# Recognition of an N-acetyltransferase surface by an antibody Fv

A protein surface that mixes charged and greasy side chains sets its partner a double problem: the nonpolar groups need covering, while the polar groups beside them need either water or a substitute for it. The site considered here, on an N-acetyltransferase from Alphaproteobacteria, is of this kind. Its strands, loops and helical edge display acids and arginines among aromatic rings.

Target sequence: MGKSKGEPANRHPWGSVRDNPEFSRFELDIDGETALAYYRIDNDVMVFTSTQTPPKLRGQGVASELIRNALEFARARGLKVQGDCAFVADYVEKHPEYQDLLP

Starting Fv sequences: VH: QVQLVQSGAEVKKPGSSVKVSCKASGYTFTDYYMNWVRQAPGQGLEYLGIIDPEAGEANYNEKFKGRVTITADKSTSTAYMELSSLRSEDTAVYYCARTDKRSYGTETDEEVWGQGTMVTVSS VL: DVVMTQSPLSLPVTLGQPASISCRSSQSLYLSKGKYFLYWFQQRPGQSPRRLIYQASNRDSGVPDRFSGSGSGTDFTLKISRVEAEDVGVYYCMQRMQMPTTFGQGTKLEIK

Backbone model:
Amino acid sequence: MGKSKGEPANRHPWGSVRDNPEFSRFELDIDGETALAYYRIDNDVMVFTSTQTPPKLRGQGVASELIRNALEFARARGLKVQGDCAFVADYVEKHPEYQDLLP
Amino acid sequence: QVQLVQSGAEVKKPGSSVKVSCKASGYTFTDYYMNWVRQAPGQGLEYLGIIDPEAGEANYNEKFKGRVTITADKSTSTAYMELSSLRSEDTAVYYCARTDKRSYGTETDEEVWGQGTMVTVSS
Amino acid sequence: DVVMTQSPLSLPVTLGQPASISCRSSQSLYLSKGKYFLYWFQQRPGQSPRRLIYQASNRDSGVPDRFSGSGSGTDFTLKISRVEAEDVGVYYCMQRMQMPTTFGQGTKLEIK
């Protein structure tokens, strides 16, 4: 399930990023593999604790797409964000459009 | 036909542990999540936690962290919930419930609940 | 935790008349595209809970069409258009947006 049906912007055969709140993680399915971003929520702050990108999907922008969508989900819920894992911390540092989500 | 059959009623003393089983049949056990929920007599529903039987990964209500352990045995299609350091307020009916792994936009598969297991904690 | 508040807690209804149960969450349950992390369950006397409605408004298979769910944001409603004797029981709303999953207090529906 993607952001808008009929959008031609993504050249990878990727599924939509989804929230899995029962396991406190975001998921992105690609070619039978799933990339994951785990979080916890502390006092209206979504704290990203780890990311897991399957080895064969590394180097293709998968983790970046996962985190970009996860940050948009956090924004839509009115949550601030914190990157306790290096990837997310680095991503927010490099993308000014998400720095308003920092506590 | 999808069915969840739980172990029988238990009477326990405070400070002990209980382990409730939930045997699944009629579907591929590892394709669905298994949840645990309890209901104290005359009270509402309280969530304990969830397991992905394929991965063996569990997540818990923080209220019970440290006392609840949820596991799954793929070879017998059985989920387990163990609650330790029992207190009288843990007296409840404990339910297992199967849920769809796709929580967003595709939760169409039937949510099936076990018959419940009464656990009574008394001195 | 997301707090789920039901109203009323006791609901006596005359057979054949409509019934309406309100559920309010302490946070928006919005998912996307008009879908919400809000679910309704029925528990008949002596039975396990049964899911009636998923994602606020979708009826499960085998659930009579006299049951309907609606609402948005933080305010949701379960309606029974014509109450039948088998509808006696306790009704719970539930959210799955944020761990732990939480339930409303329950609404006991009785025939008066």
């Amino acid at each position: 399930m993607g952001k808008s049906k009929g959008e031609p912007a993504n050249r990878h055969p990727w599924g939509s990023v989804r929230d899995n709140p029962e396991f406190s993680r975001f998921e992105l399915d690609i070619d039978g593999e799933t990339a994951l971003a785990y979080y916890r929520i502390d006092n209206d702050v979504m704290v990203f604790t780890s990311t897991q990108t399957p080895p064969k999907l590394r180097g293709q922008g998968v983790a970046s797409e996962l985190i970009r969508n996860a940050l948009e989900f956090a924004r839509a819920r009115g949550l601030k964000v914190q990157g306790d894992c290096a990837f997310v911390a680095d991503y927010v540092e490099k993308h000014p459009e998400y720095q308003d989500l920092l506590p | 036909q999808v069915q969840l059959v739980q172990s029988g009623a238990e009477v326990k003393k405070p400070g002990s542990s209980v382990k409730v089983s939930c045997k699944a049949s009629g579907y591929t056990f590892t394709d669905y999540y298994m949840n645990w929920v309890r209901q104290a007599p005359g009270q509402g529903l309280e969530y304990l936690g969830i397991i992905d039987p394929e991965a063996g990964e569990a997540n818990y209500n923080e209220k019970f962290k440290g006392r609840v352990t949820i596991t799954a045995d793929k070879s017998t299609s059985t989920a387990y919930m163990e609650l330790s350091s029992l207190r009288s307020e843990d007296t409840a009916v404990y339910y297992c419930a199967r849920t769809d792994k796709r929580s967003y936009g595709t939760e169409t598969d039937e949510e099936v609940w076990g018959q419940g297991t009464m656990v009574t904690v008394s001195s | 935790d997301v707090v789920m508040t039901q109203s009323p807690l006791s609901l006596p209804v005359t057979l054949g008349q409509p019934a309406s149960i309100s559920c309010r969450s302490s946070q928006s349950l919005y998912l996307s595209k008009g879908k919400y992390f809000l679910y309704w369950f029925q528990q008949r006397p002596g039975q396990s809970p049964r899911r009636l409605i998923y994602q606020a408004s979708n009826r499960d298979s085998g659930v009579p069409d006299r049951f309907s769910g609606s609402g948005s944001g933080t305010d949701f409603t379960l309606k029974i258009s014509r109450v039948e004797a088998e509808d006696v029981g306790v009704y719970y709303c539930m959210q799955r947006m944020q761990m732990p999953t939480t339930f409303g207090q329950g609404t006991k529906l009785e025939i008066k």

All structures and binding effects here are model predictions, and experiments might show otherwise. Antibody residues carry H: for the heavy chain or L: for the light chain, and target residues have no prefix. Numbering runs sequentially along each chain and follows no antibody scheme. Each design is made from the running best, initially the starting Fv, and compared with it.

## Design 1: H:I50V

H:I50, in CDR-H2, rests against target loop residues E22 and F23. With valine in its place, the predicted verdict is neutral. Valine reaches both residues too, which suggests that the extra carbon of isoleucine matters little. The replacement is not carried forward.

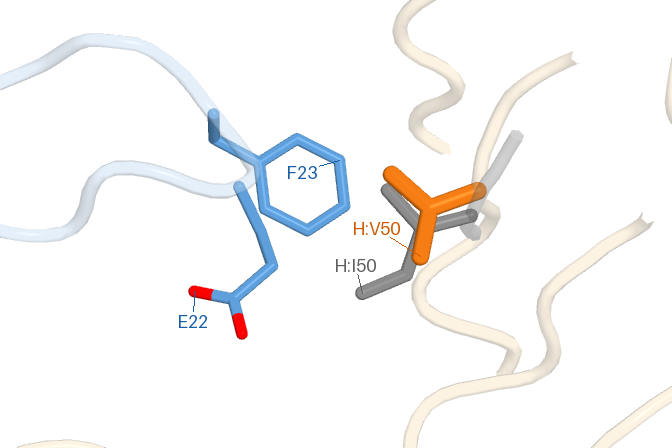
H:I50V beside E22 and F23, with the old side chain in gray, the new one in orange and target residues in blue. Throughout, dashed lines are the polar contacts of just the one model drawn; a bond that most other predictions lack is treated as absent in the text.

## Design 2: H:Y33M/H:G105F

H:Y33 of CDR-H1 hydrogen-bonds to N20 and lies against F23, while H:G105 of CDR-H3 has no lasting contact. Bearing methionine and phenylalanine at these positions, the Fv is predicted to bind less strongly.

Methionine keeps the F23 contact without the hydrogen bond, and phenylalanine finds no partner. H:D52 also leaves F23, and H:R102 approaches the like charge of R18. Losing the tyrosine is a plausible cause, although the two replacements cannot be separated.

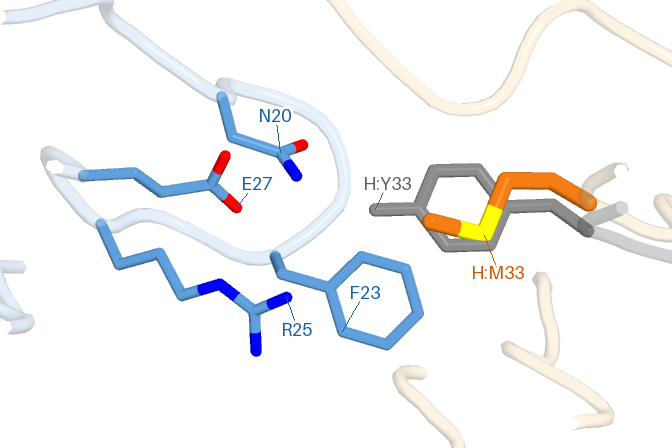
H:Y33M with target residues N20, F23, R25 and E27.

## Design 3: H:A58I/L:Q98Y

H:A58 in CDR-H2 only grazes F23, whereas L:Q98 in CDR-L3 touches I41 and hydrogen-bonds to R77. As a result of the two replacements, predicted affinity falls.

Isoleucine still grazes F23, and tyrosine reproduces the interactions of glutamine. H:Y104 even gains contact with R18, and L:S32 with F73. The contacts do not explain the loss.

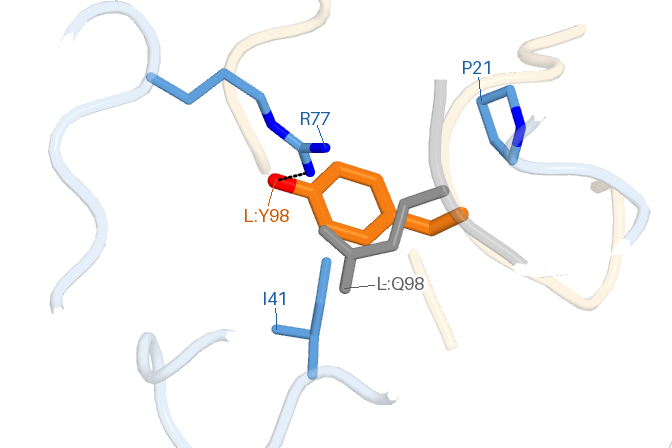
L:Q98Y with target residues P21, I41 and R77.

## Design 4: H:N59S

H:N59 of CDR-H2 hydrogen-bonds to the E22 backbone and leans on F23. For serine, the computed verdict is little change, and asparagine stays. Serine preserves both interactions, while H:Y104 comes against R18. A smaller polar side chain can apparently do the same job.

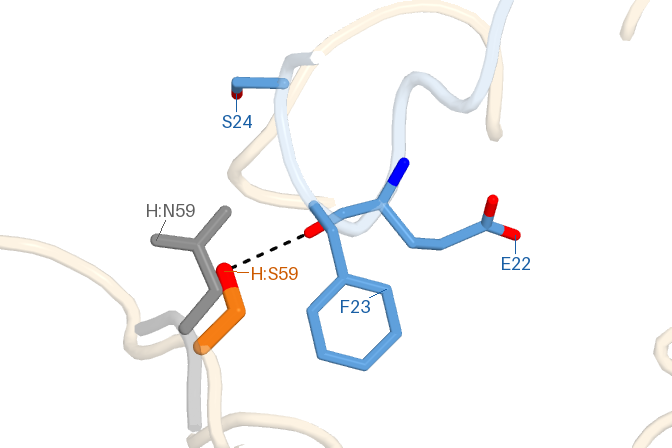
H:N59S beside target residues E22, F23 and S24.

## Design 5: H:N59P/L:Q98L

Here nonpolar residues replace the amides at H:N59, which meets the E22 backbone and F23, and L:Q98, which meets I41 and R77. Bearing this pair, the Fv is expected to bind more weakly.

Proline still touches F23 and leucine I41, but their predecessors' hydrogen bonds vanish, as does that between H:E57 and Y38. A new contact of L:M99 with E22 seems too little to repay the polar losses.

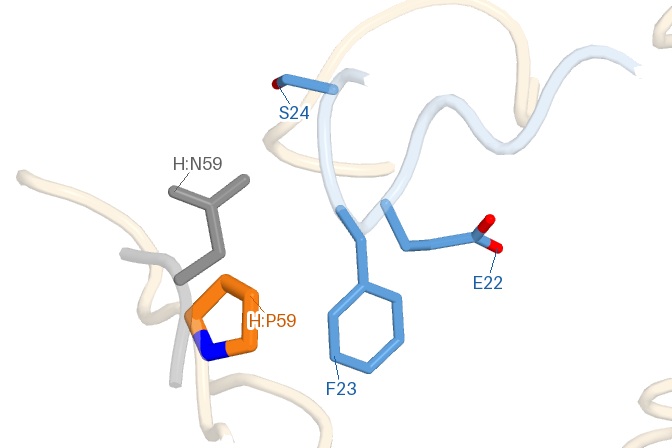
H:N59P beside target residues E22, F23 and S24.

## Design 6: L:L31Y

L:L31, in CDR-L1, makes no persistent contact with the target. As a result of its replacement by tyrosine, predicted affinity rises, and this design becomes the running best.

The tyrosine lies against D19 and F73 and hydrogen-bonds to the D19 backbone. Its longer, hydroxyl-tipped side chain probably spans a gap that leucine leaves open.

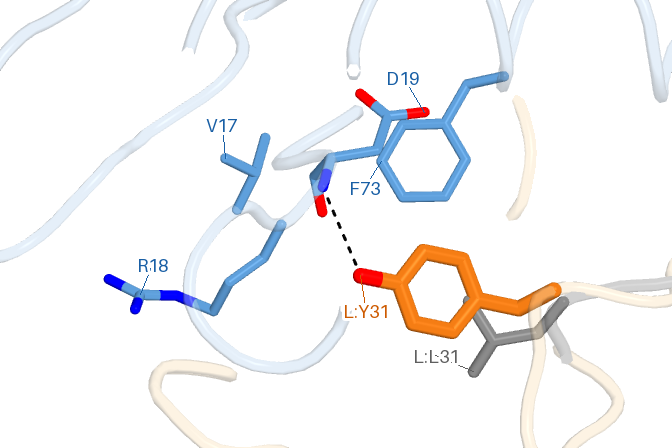
L:L31Y with target residues V17, R18, D19 and F73.

## Design 7: L:M97R/L:M99Y

In CDR-L3, L:M97 lies along R77, and L:M99 brushes P21, E22 and S24. With arginine and tyrosine installed, the modelled verdict is a loss.

Tyrosine contacts E22, but arginine brings a positive charge close to R77. The pose shifts, and the hydrogen bonds from L:Y31 to D19 and from L:Q98 to R77 disappear. Repulsion is a likely contributor, though the tyrosine may share the blame.

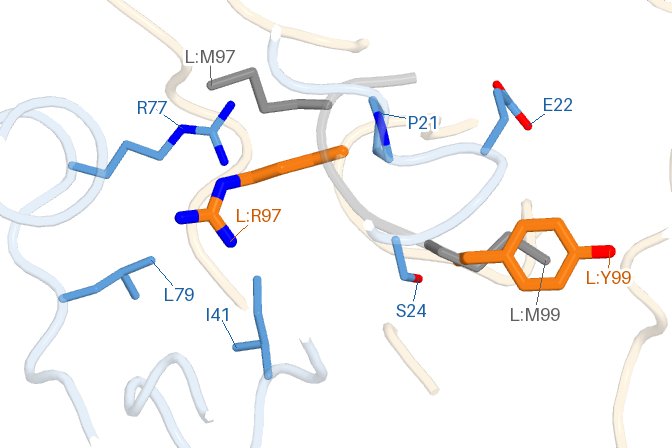
L:M97R/L:M99Y with target residues P21, E22, S24, I41, R77 and L79.

## Design 8: H:N59L/L:Y31N

In the running best, H:N59 touches F23 and hydrogen-bonds to S24 and the E22 backbone, while L:Y31 engages D19 and F73. Bearing both replacements, the Fv is predicted to bind far less strongly.

Leucine retains only the F23 contact, and the new asparagine has no stable partner. H:S103 gains hydrogen bonds to R18 and E27, and L:K33 reaches F73. These apparently fail to offset the simultaneous losses in both chains, whose separate costs are unknown.

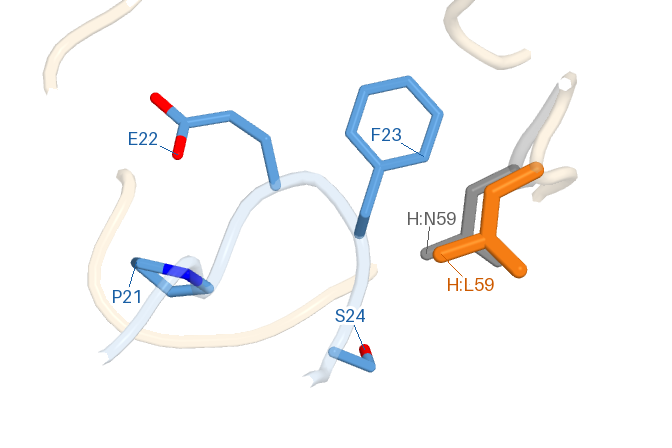
H:N59L with target residues P21, E22, F23 and S24.

## Design 9: H:A58T/L:M97I

Beta-branched residues replace H:A58, at the fringe of F23, and L:M97, against R77. As a result, computed affinity increases, and both replacements join the running best.

Threonine remains marginal and isoleucine stays on R77. The new contacts lie elsewhere: H:Y104 rests on R18 and hydrogen-bonds to it, and L:S32 meets F73. Less flexible side chains may help to settle the loops, but neither replacement can be credited alone.

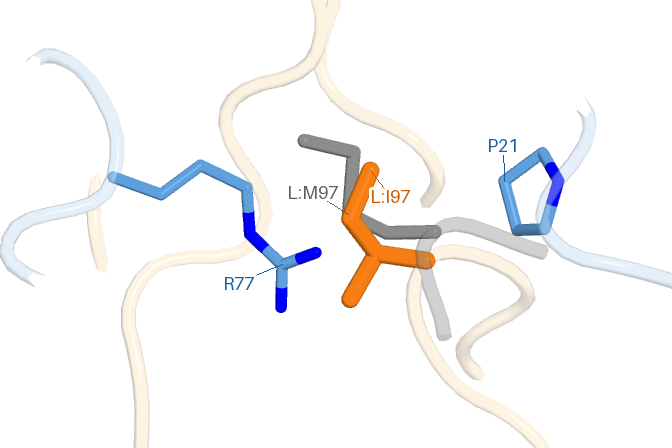
L:M97I with target residues P21 and R77.

## Design 10: H:Y104I

H:Y104 of CDR-H3 holds R18 through close contact and a hydrogen bond. For isoleucine at this position, the predicted verdict is a loss.

Isoleucine does not engage the target, and L:Y31 loses its bond to the D19 backbone. Contacts form between H:E57 and Y38 and between L:Y31 and F73, along with a salt bridge from L:R96 to E22. A flat, polar aromatic probably suits R18 better than a short aliphatic branch does.

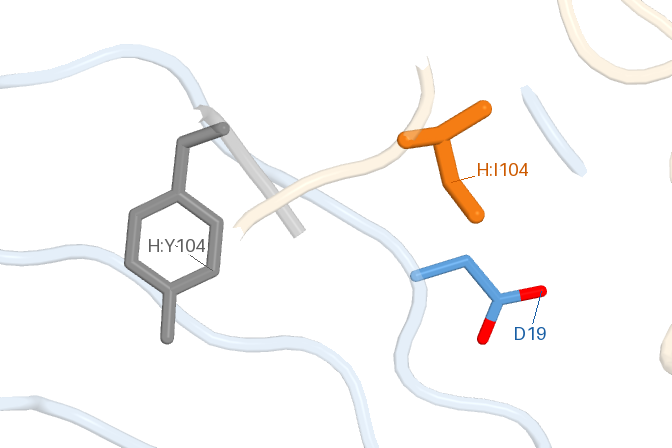
H:Y104I near target residue D19, with the previous binder superimposed on the new pose.

## Design 11: L:Y31N/L:T101F

L:Y31 touches D19 and bonds to its backbone, while L:T101 in CDR-L3 has no settled contact. Bearing asparagine and phenylalanine here, the Fv is predicted to bind more strongly, and it becomes the running best.

Asparagine gives up D19, and the hydrogen bond from H:Y104 to R18 goes too. However, phenylalanine covers P21 and E22, H:Y33 and H:R102 close in on E22, and L:K33 reaches F73. Since asparagine makes no lasting contact, fuller enclosure of the target loop around the new ring is the likelier explanation, although that replacement is not tested alone.

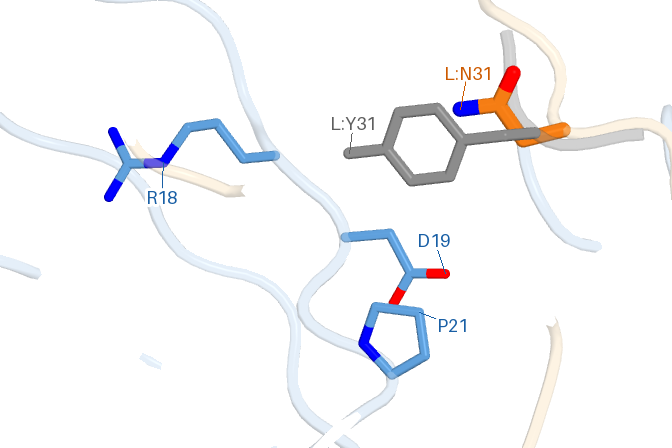
L:Y31N with target residues R18, D19 and P21.

## Design 12: L:I97K

L:I97 offers R77 an uncharged hydrocarbon surface. As a result of its replacement by lysine, predicted affinity drops steeply.

Lysine still lies along R77 but sets its own positive charge nearby. H:E107 also approaches the like-charged E22, and L:K33 leaves F73. This single replacement supports the repulsion inferred in design 7: a contact can persist while its chemistry turns unfavorable.

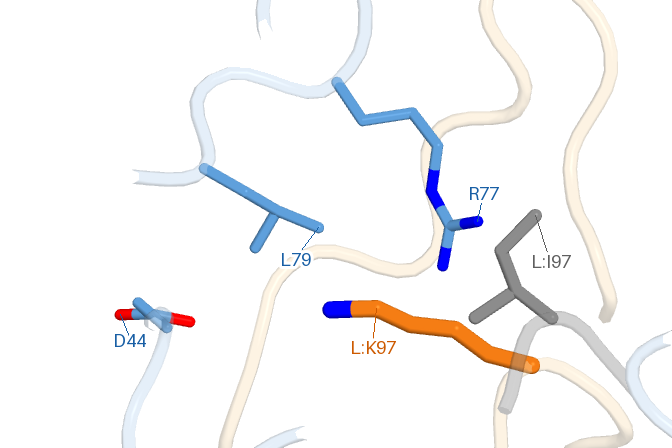
L:I97K with target residues D44, R77 and L79.

## Design 13: H:Y33F/L:F101V

H:Y33 hydrogen-bonds to N20 and touches E22 and F23, while L:F101 covers P21 and E22. With both side chains trimmed, the computed verdict is a large loss.

H:F33 keeps only F23, valine falls short of the target, and H:E107 again nears E22. Removing a hydroxyl on one chain and a ring on the other probably loosens the grip on this loop, in unknown proportions.

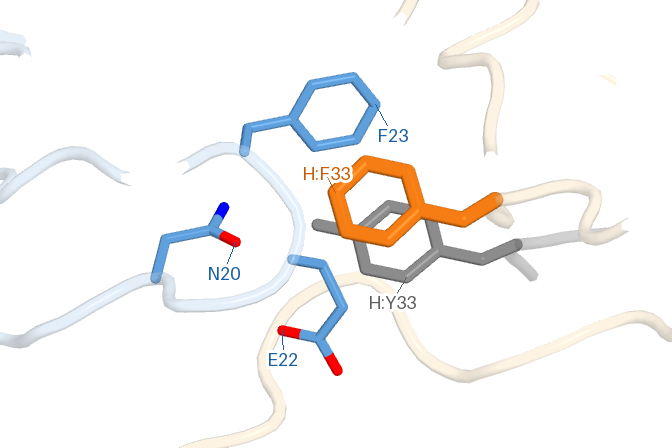
H:Y33F with target residues N20, E22 and F23.

## Design 14: L:K33D/L:M99Q

L:K33 of CDR-L1 contacts F73, and L:M99 contacts E22. Bearing aspartate and glutamine instead, the Fv is expected to bind about as strongly, and the running best stands.

Aspartate lets go of F73, while glutamine stays against E22 and adds a hydrogen bond to its backbone. The effects may cancel, or both may be small.

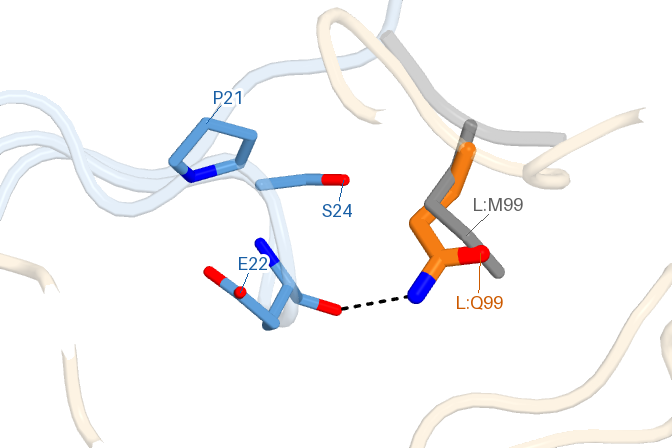
L:M99Q with target residues P21, E22 and S24.

## Design 15: L:Q27S/L:F101K

L:Q27 of CDR-L1 hydrogen-bonds to D44, and L:F101 sits over P21 and E22. As a result of these replacements, modelled affinity declines.

Serine hardly reaches D44. Lysine abandons P21 but touches E22 and forms a salt bridge with it; L:R96 also pairs with E22, while H:R102 loses its own contact and salt bridge there. The new ion pairs thus seem to displace an existing one, at the price of nonpolar cover. The lost bond to D44 may contribute as well.

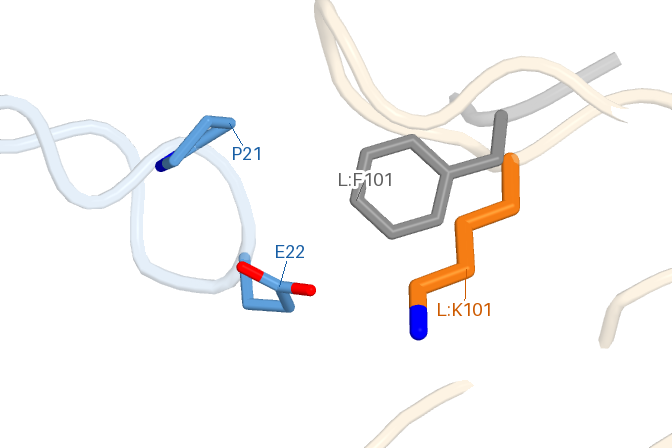
L:F101K with target residues P21 and E22.

## Design 16: H:R102H/L:I97R

H:R102 of CDR-H3 lies across P21 and E22 and forms a salt bridge with the latter, while L:I97 adjoins R77. With histidine and arginine substituted, the predicted verdict is a loss.

Histidine disengages. The new arginine pairs with D19 but also lies against the like-charged R77. Meanwhile L:K33 leaves F73, L:M99 leaves E22, and H:E107 approaches that glutamate. Poorer charge matching at both positions is a reasonable reading.

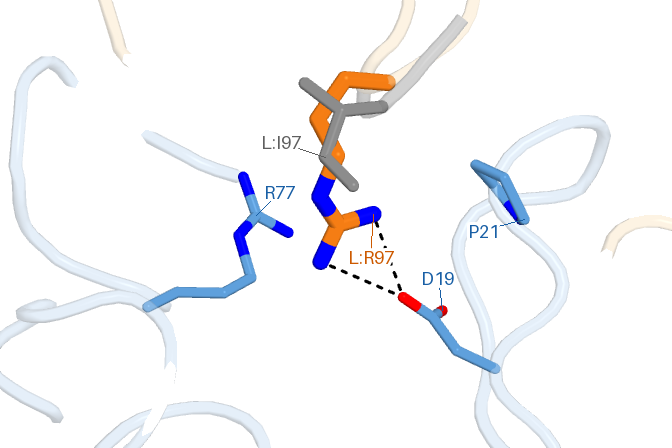
L:I97R with target residues D19, P21 and R77.

## Design 17: H:I50M

H:I50, against E22 and F23, gives way to the longer, unbranched methionine. Bearing this replacement, the Fv is predicted to bind less strongly.

Methionine touches the same residues, but the hydrogen bonds from H:E57 to Y38 and from H:N59 to S24 are lost, and H:R102 no longer rests on E22. Given the earlier tolerance of valine, the added length may disturb the neighbors.

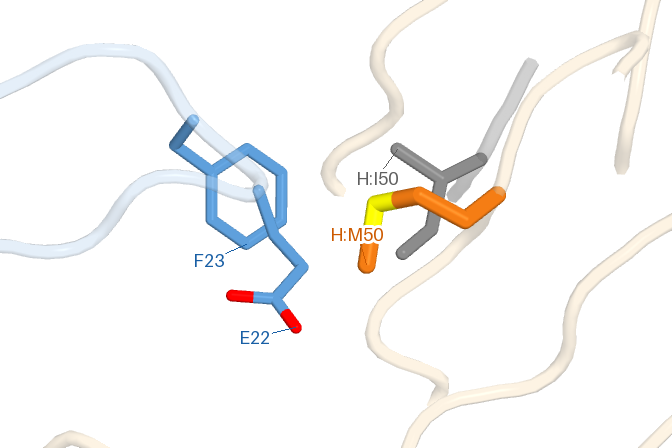
H:I50M with target residues E22 and F23.

## The Fv with H:A58T/L:L31N/L:M97I/L:T101F

Design 11 is the best of the series. It is predicted to bind far better than the starting Fv, and its interface is modelled with confidence.

Final sequences: VH: QVQLVQSGAEVKKPGSSVKVSCKASGYTFTDYYMNWVRQAPGQGLEYLGIIDPEAGETNYNEKFKGRVTITADKSTSTAYMELSSLRSEDTAVYYCARTDKRSYGTETDEEVWGQGTMVTVSS VL: DVVMTQSPLSLPVTLGQPASISCRSSQSLYNSKGKYFLYWFQQRPGQSPRRLIYQASNRDSGVPDRFSGSGSGTDFTLKISRVEAEDVGVYYCMQRIQMPFTFGQGTKLEIK

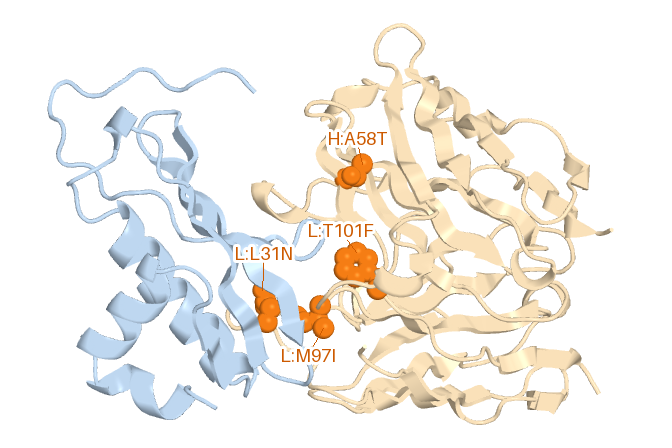
The whole final complex, with the target in pale blue, the Fv in pale orange and the side chains that differ from the start as orange spheres.

## What this target wants from a binder

The predictions favor a binder that encloses the stretch from N20 to F23 while satisfying its polar groups. That means tyrosine at H:33 for N20 and F23, a compact branched residue at H:50, and a small hydrogen-bonding residue, asparagine or serine, at H:59. Phenylalanine at L:101 and arginine at H:102 complete the cover over P21 and E22. Several of these preferences rest on paired replacements and are correspondingly less certain.

Around this core, the models favor tyrosine at H:104 against R18, an uncharged residue such as isoleucine at L:97 against R77, and glutamine at L:98 for I41 and R77. H:E57 pairs with R25 and bonds to Y38, though it is never varied. Tyrosine at L:31 improves on leucine, but the best design, which has L:F101, does without it.

The clearest thing to avoid is a positive charge at L:97. The predictions also disfavor methionine at H:50, isoleucine at H:104, and designs that remove hydrogen bonding at H:33 or H:59 or give up the ring at L:101, even in exchange for a salt bridge.